Scientist: The binder covers a mostly helical face of a four helix bundle protein from an archaeon, where aromatic and aliphatic side chains lie among charged ones.

The target is: MQDFKSLLIWKKSFELNKKIYKITKHFPEEEIYGLTSQIRRSSISISSNIAEGCGRKTNKDFSNFLHNSFGSLKELECQILISESLNYISKEELEKIQTEISELTAMIIGLIKKITRTSNS

The starting minibinder is: MSAARAARVYDEAIKLFFEIGNELLKELNGEDGELSPEEMEEFLALARAIQDEDPEKIAELLERLQ

Predicted complex (target, then binder):
Amino acid sequence: MQDFKSLLIWKKSFELNKKIYKITKHFPEEEIYGLTSQIRRSSISISSNIAEGCGRKTNKDFSNFLHNSFGSLKELECQILISESLNYISKEELEKIQTEISELTAMIIGLIKKITRTSNS
Amino acid sequence: MSAARAARVYDEAIKLFFEIGNELLKELNGEDGELSPEEMEEFLALARAIQDEDPEKIAELLERLQ
Repeated sequence: MQDFKSLLIWKKSFELNKKIYKITKHFPEEEIYGLTSQIRRSSISISSNIAEGCGRKTNKDFSNFLHNSFGSLKELECQILISESLNYISKEELEKIQTEISELTAMIIGLIKKITRTSNS
Repeated sequence: MSAARAARVYDEAIKLFFEIGNELLKELNGEDGELSPEEMEEFLALARAIQDEDPEKIAELLERLQ
């Protein structure tokens, strides 16, 4: 948890978590055990996998956790596309979240590439 | 445990997860640059319990942390 780039990525992922939590507060009550729960779990998985990876001793383990975060990001994107299609979020909100997902994805992929090159050396 | 109680326990766990995460964020934005290992462990424990969807384990964790 001491790599500065990893901490910046975690910070950004946690801010996304908070945005998702706020947005889903307005979802219909029937989604409490459905889409609301699923979206919140996916977003929490992003930040928690980054944090868990930061505590690992090997770059191989770290990379595995970063791949898990990437998978959770894709899951989150699918879930908010569904949310917009059901009119639970506006198209403007969807586009803002997609931009944040895209930025975070690029940061995670870049970090995976960096630590994979170091391991190969 | 009832479905309604499990949902409340789950929601309480998520709220505490964000509270602890906010404390970690304050430490990261501070100048010391070190994060509390205890708060990080709590953050991860809550995250794992939420992901496992084990309301009994979540309830036990909430009592210990509160």

Colleague: The binder's first helix runs along the target's W10, F14 and Y21, and its second crosses from the target's R41 to E52. All structures and binding changes here are a model's predictions, not observations.

Scientist: What do A3N, Y10H and F18W do in the first helix?

Colleague: The modelled interaction gets much weaker. Positions 3 and 10 make no lasting contact before or after. W18 keeps F18's place against the target's F14, N17, K18 and Y21, but the binder's A7 leaves the target's Y33. The larger ring may fit poorly, though the contacts don't show why.

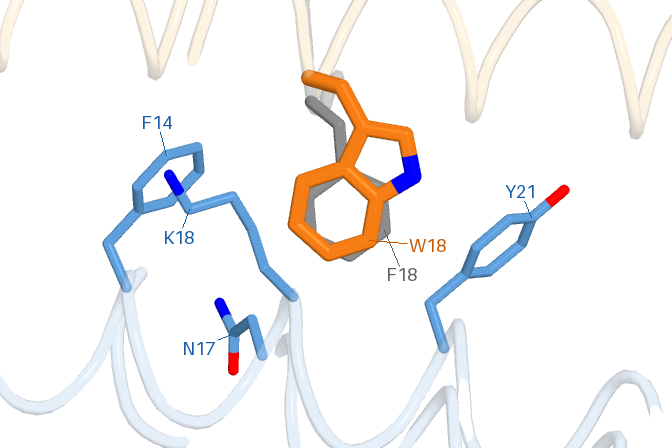
F18W beside the target's F14, N17, K18 and Y21, with the old side chain gray, the new orange and the target blue. Here and below, any dashes link polar atoms that lie close in one sampled model; the text counts only contacts that most of the models share.

Scientist: And I14K, with L44A and R48G in the second helix?

Colleague: That is predicted to be very damaging. I14 rests on the target's Y21 and I44, whereas lysine only grazes Y21. A44 gives up the target's S48 and A51, and G48 loses the salt bridge to its E52. Any of these losses could matter.

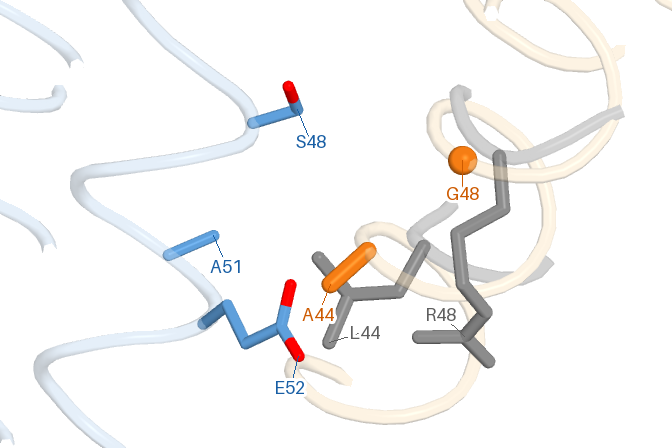
L44A and R48G near the target's S48, A51 and E52.

Scientist: What about G21E, M40N and R48P?

Colleague: This candidate is far less likely to bind, by the model, which cannot place it reliably. G21 lies by the target's W10 and F14, perhaps with no room for glutamate. M40 only brushes the target, while proline removes R48's charge and may disrupt the second helix.

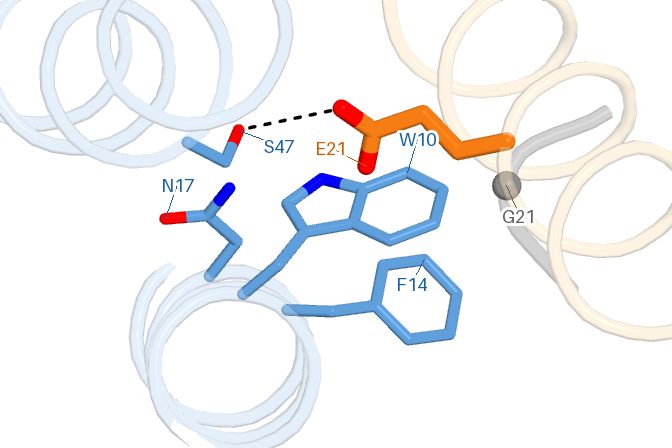
G21E among the target's W10, F14, N17 and S47.

Scientist: How do N22E, L25I and L28H fare, late in the first helix?

Colleague: The modelled interface deteriorates. E22 trades a hydrogen bond to the target's K18 for a salt bridge, but nears the like-charged E15. I25 adds the target's W10 and F14 to its K11 contact. H28 keeps the target's L7 yet loses W10 and K11, which leucine covers.

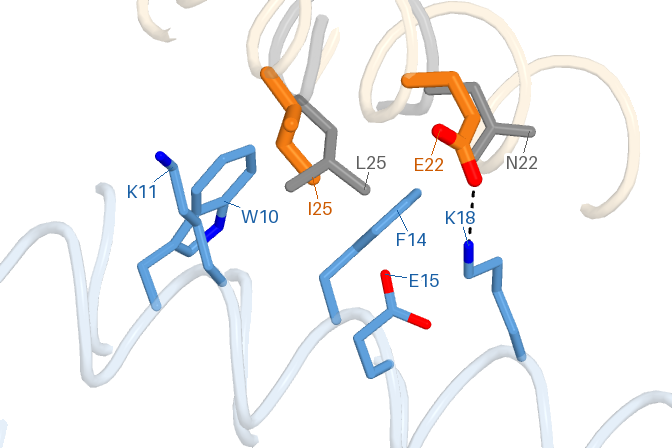
L25I and N22E with the target's W10, K11, F14, E15 and K18.

Scientist: And I14A, N22D and L28M?

Colleague: The modelled interaction gets weaker. A14 no longer reaches the target's I44, and D22 pairs with its K18 but leaves F14. M28 retains leucine's partners, so I suspect the lost packing at 14 or 22.

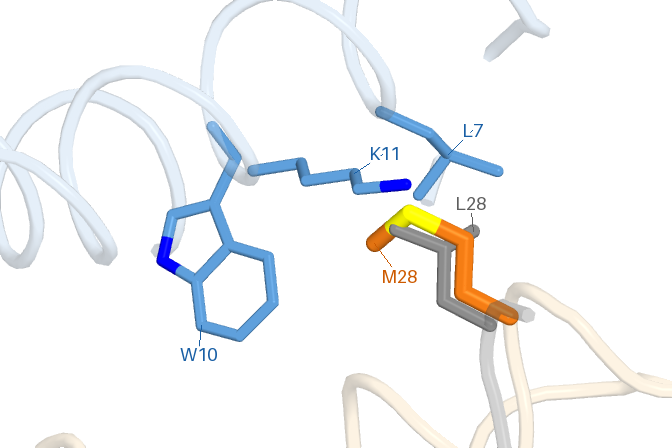
L28M against the target's L7, W10 and K11.

Scientist: What comes of A4F, L28R and L44A?

Colleague: They are predicted to be damaging. Position 4, near the binder's start, stays off the target. Charged R28 abandons the target's L7, W10 and K11, and A44 only skims its S48 and E52. Both sites probably prefer a substantial nonpolar side chain.

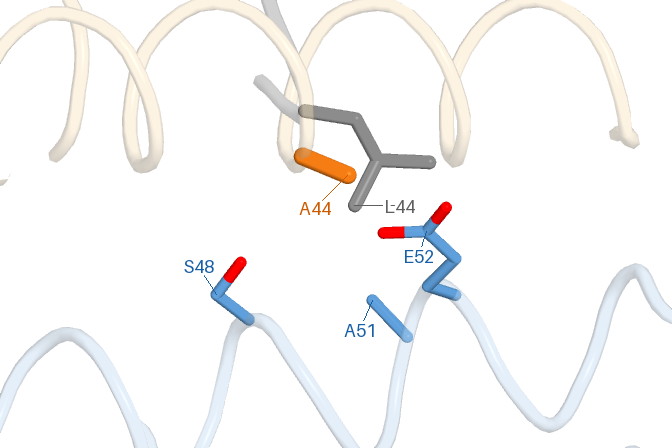
L44A near the target's S48, A51 and E52.

Scientist: How about L24I, L25Y and Q51T?

Colleague: The modelled interface improves, and this becomes the working design. I24 stays on the target's W10. Y25 extends from the target's K11 to W10 and hydrogen-bonds to E15, suiting a patch both aromatic and charged. T51, ending the second helix, swaps a hydrogen bond to the target's R41 backbone for packing on R41 and I44. The credit can't be divided.

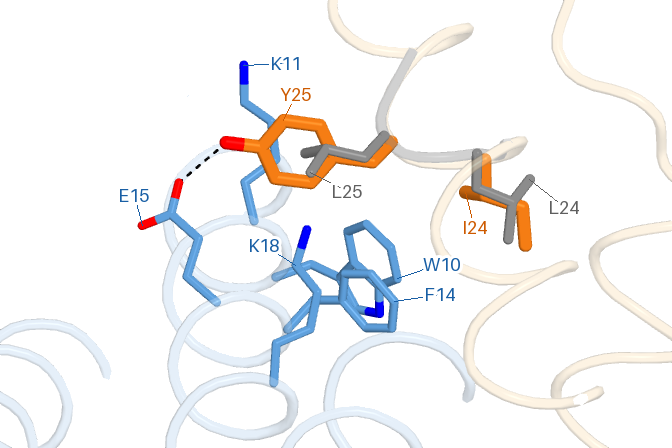
L25Y and L24I with the target's W10, K11, F14, E15 and K18.

Scientist: From there, what do A7W, G21Y and T51D do?

Colleague: Binding becomes far less likely, by the model, and no dependable arrangement emerges. Large rings replace small residues facing the target's Y33, W10 and F14, so crowding is plausible. Aspartate also puts a charge where T51 meets the target's I44.

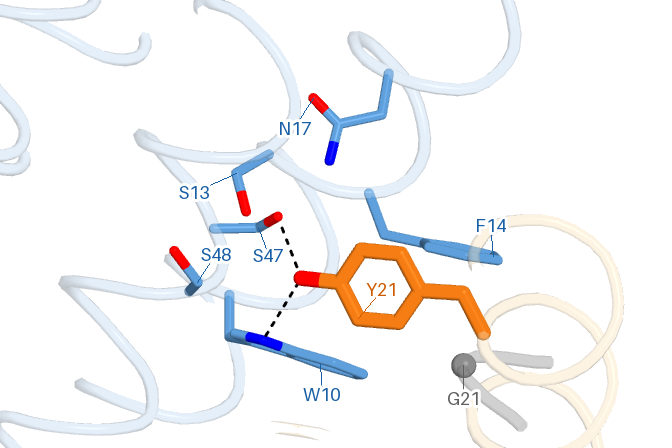
G21Y among the target's W10, S13, F14, N17, S47 and S48.

Scientist: And A3L with F18L?

Colleague: The modelled interaction gets stronger, so both substitutions join the working design. Where A3 hardly reaches the target's Y33, L3 lies against the ring and adds a backbone hydrogen bond. L18 keeps phenylalanine's partners with less bulk, and the binder's D11 gains a hydrogen bond to the target's Y21. Either substitution could be responsible.

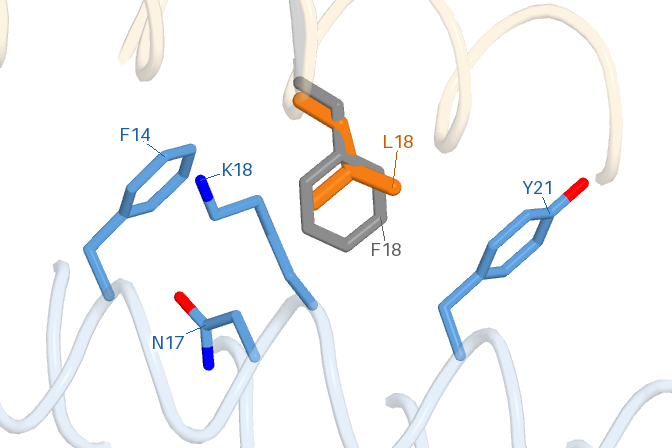
F18L beside the target's F14, N17, K18 and Y21.

Scientist: What about A6M, Y10N and I50Y?

Colleague: They are predicted to be highly damaging, leaving the binder's position uncertain. A6 has no stable contact, while Y10 by now hydrogen-bonds to the target's S37 backbone. I50, in the second helix, sits on the target's I44, where tyrosine may be too bulky.

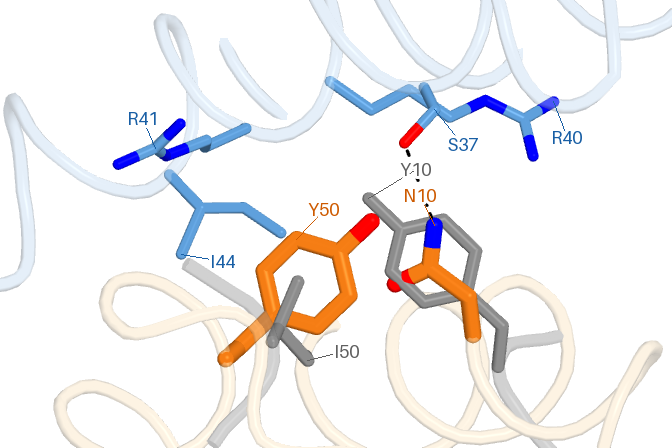
I50Y and Y10N near the target's S37, R40, R41 and I44.

Scientist: And D11E, F17M and L28I, along the first helix?

Colleague: They are predicted to be tolerated, with no clear gain, so the working design stands. The longer E11 keeps the bond to the target's Y21 and adds a salt bridge to R40. M17 still covers the target's I44, and I28 its L7, W10 and K11.

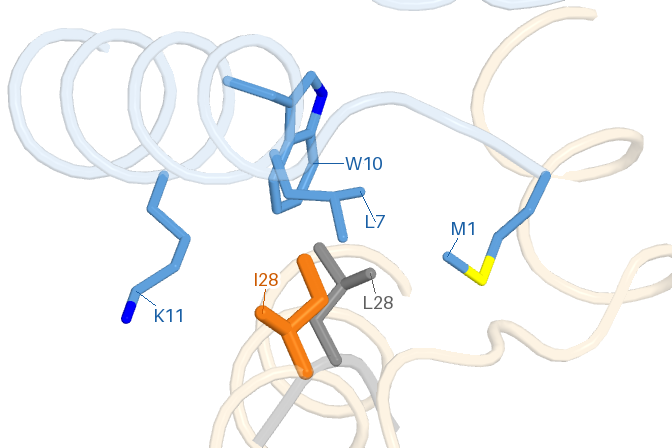
L28I with the target's M1, L7, W10 and K11.

Scientist: What happens with Y25L, T51Q and R64E?

Colleague: The modelled interface is about as good, and nothing is carried forward. L25 loses the bond to the target's E15 but touches F14, Q51 regains the target's R41 backbone, and position 64, in the third helix, stays clear. Apparently neither Y25 nor T51 is indispensable.

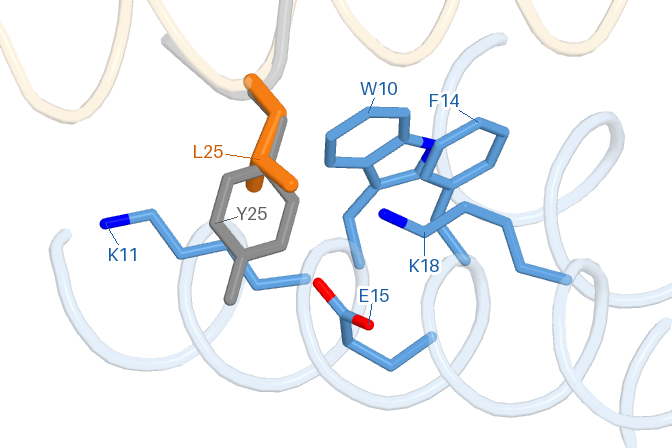
Y25L with the target's W10, K11, F14, E15 and K18.

Scientist: And N22D, A47G and R48V?

Colleague: The modelled interaction weakens. D22 forms a salt bridge with the target's K18, but V48 loses the one with its E52. A47 only brushes the target, and glycine there may loosen the second helix.

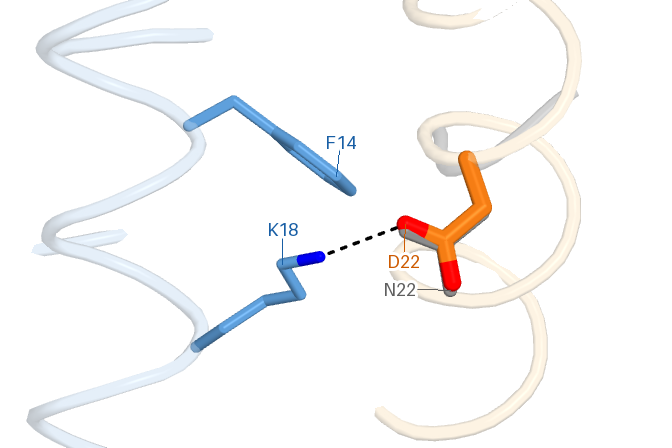
N22D beside the target's F14 and K18.

Scientist: How do K15Q and N22S compare?

Colleague: The candidate is about as likely to bind, by the model, and isn't kept. Q15 eases off the target's Y21, and the short S22 drops the hydrogen bond to its K18. Those first-helix contacts seem dispensable.

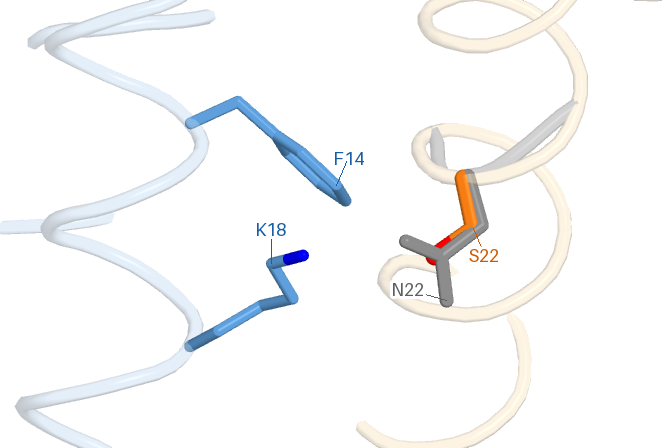
N22S beside the target's F14 and K18.

Scientist: And N22S with A4P?

Colleague: The modelled interaction is essentially unchanged, as is the working design. S22 again only skims the target's F14 and K18. P4, like alanine, grazes the target's Y33, and a helix often accepts proline in its first turn.

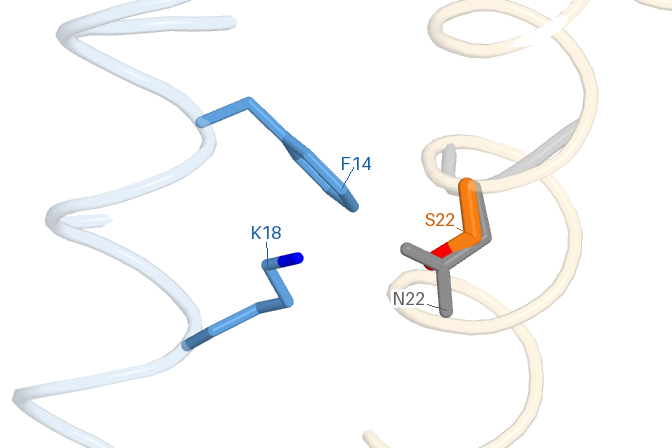
N22S, from the candidate with A4P, near the target's F14 and K18.

Scientist: What of F17H, L28M and L44I?

Colleague: These are predicted to be tolerated but aren't adopted. H17 still meets the target's I44, and M28 adds its M1 to leucine's partners. The binder's I44 keeps the target's E52 and exchanges S48 for A51. Roughly preserving size may be enough here.

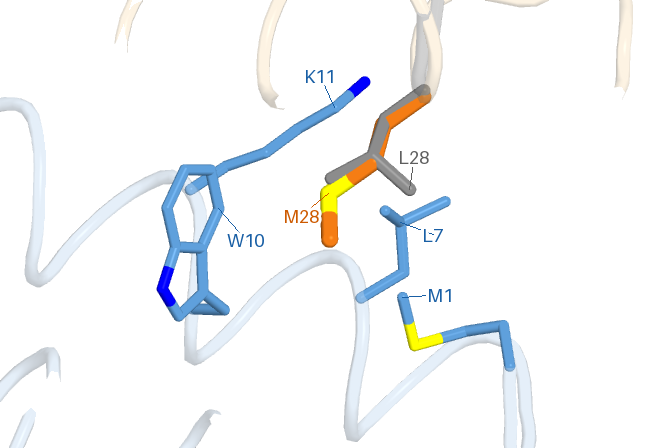
L28M with the target's M1, L7, W10 and K11.

Scientist: And Y10P, F17L and R48Y?

Colleague: The modelled interface deteriorates sharply, with no trustworthy placement. Proline probably distorts the first helix, and tyrosine can't replace R48's charge opposite the target's E52. L17 is a milder change over the target's I44, but can't be judged separately.

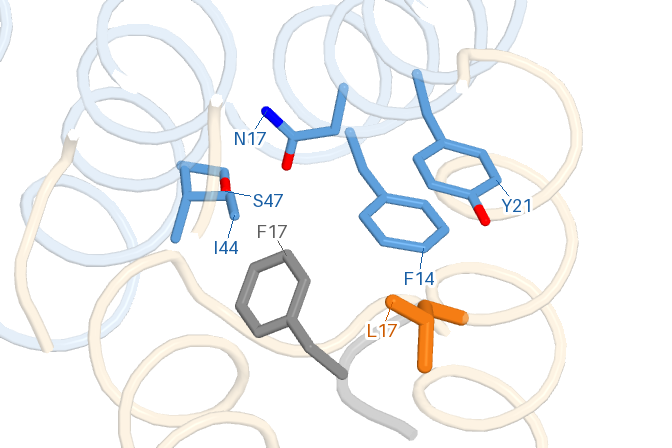
F17L laid onto the working design's pose, with the target's F14, N17, Y21, I44 and S47.

Scientist: What do Y10T, K26D and L28I do?

Colleague: They are predicted to be advantageous and enter the working design. T10 gives up the target's S37, position 26 touches nothing consistently either way, and I28 keeps leucine's partners. The binder's I14 regains the target's I44, but that also happens in candidates that don't improve, so the contacts leave the gain unexplained.

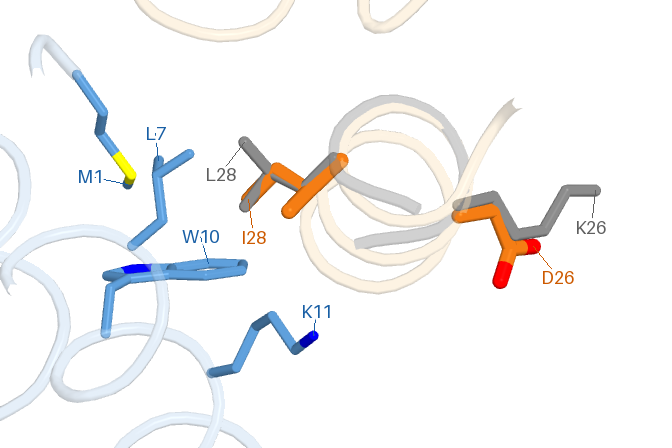
L28I and K26D, with the target's M1, L7, W10 and K11.

Scientist: Which design is best overall?

Colleague: That one, which is far more likely to bind than the start, by the model, and is placed with confidence. It carries A3L, Y10T, F18L, L24I, L25Y, K26D, L28I and Q51T.

Its sequence is: MSLARAARVTDEAIKLFLEIGNEIYDEINGEDGELSPEEMEEFLALARAITDEDPEKIAELLERLQ

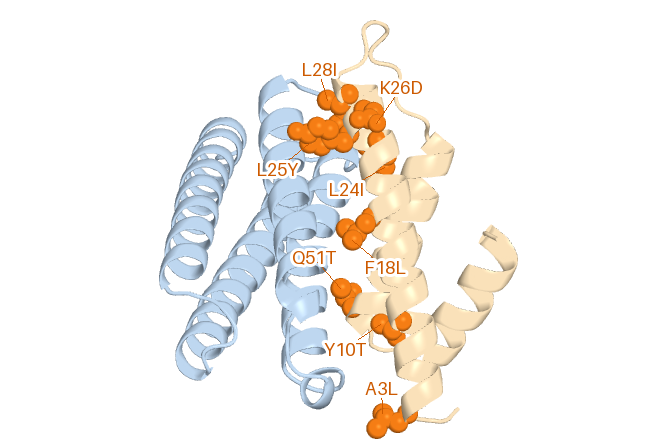
The final complex, with the target pale blue, the binder pale orange and the changed side chains as orange spheres.

Scientist: So what does this target want from a binder?

Colleague: The predictions favor a largely nonpolar first helix: L3 on the target's Y33, I14 on its Y21 and I44, L18 between its F14 and Y21, and aliphatic residues at 24 and 28 over its W10. Tyrosine or leucine serves at 25, and an acid at 11 can pair with the target's R40. On the second helix, they favor F43 over the target's W10 and F14, leucine or isoleucine at 44, I50 on the target's I44, and R48 opposite its E52, followed by the loop's E53 opposite its R41.

Because substitutions come in groups, the warnings are inferences. The predictions lean against enlarging G21, putting alanine or lysine at 14, shrinking L44 to alanine, replacing R48, histidine or arginine at 28, acids at 22, and proline in mid-helix.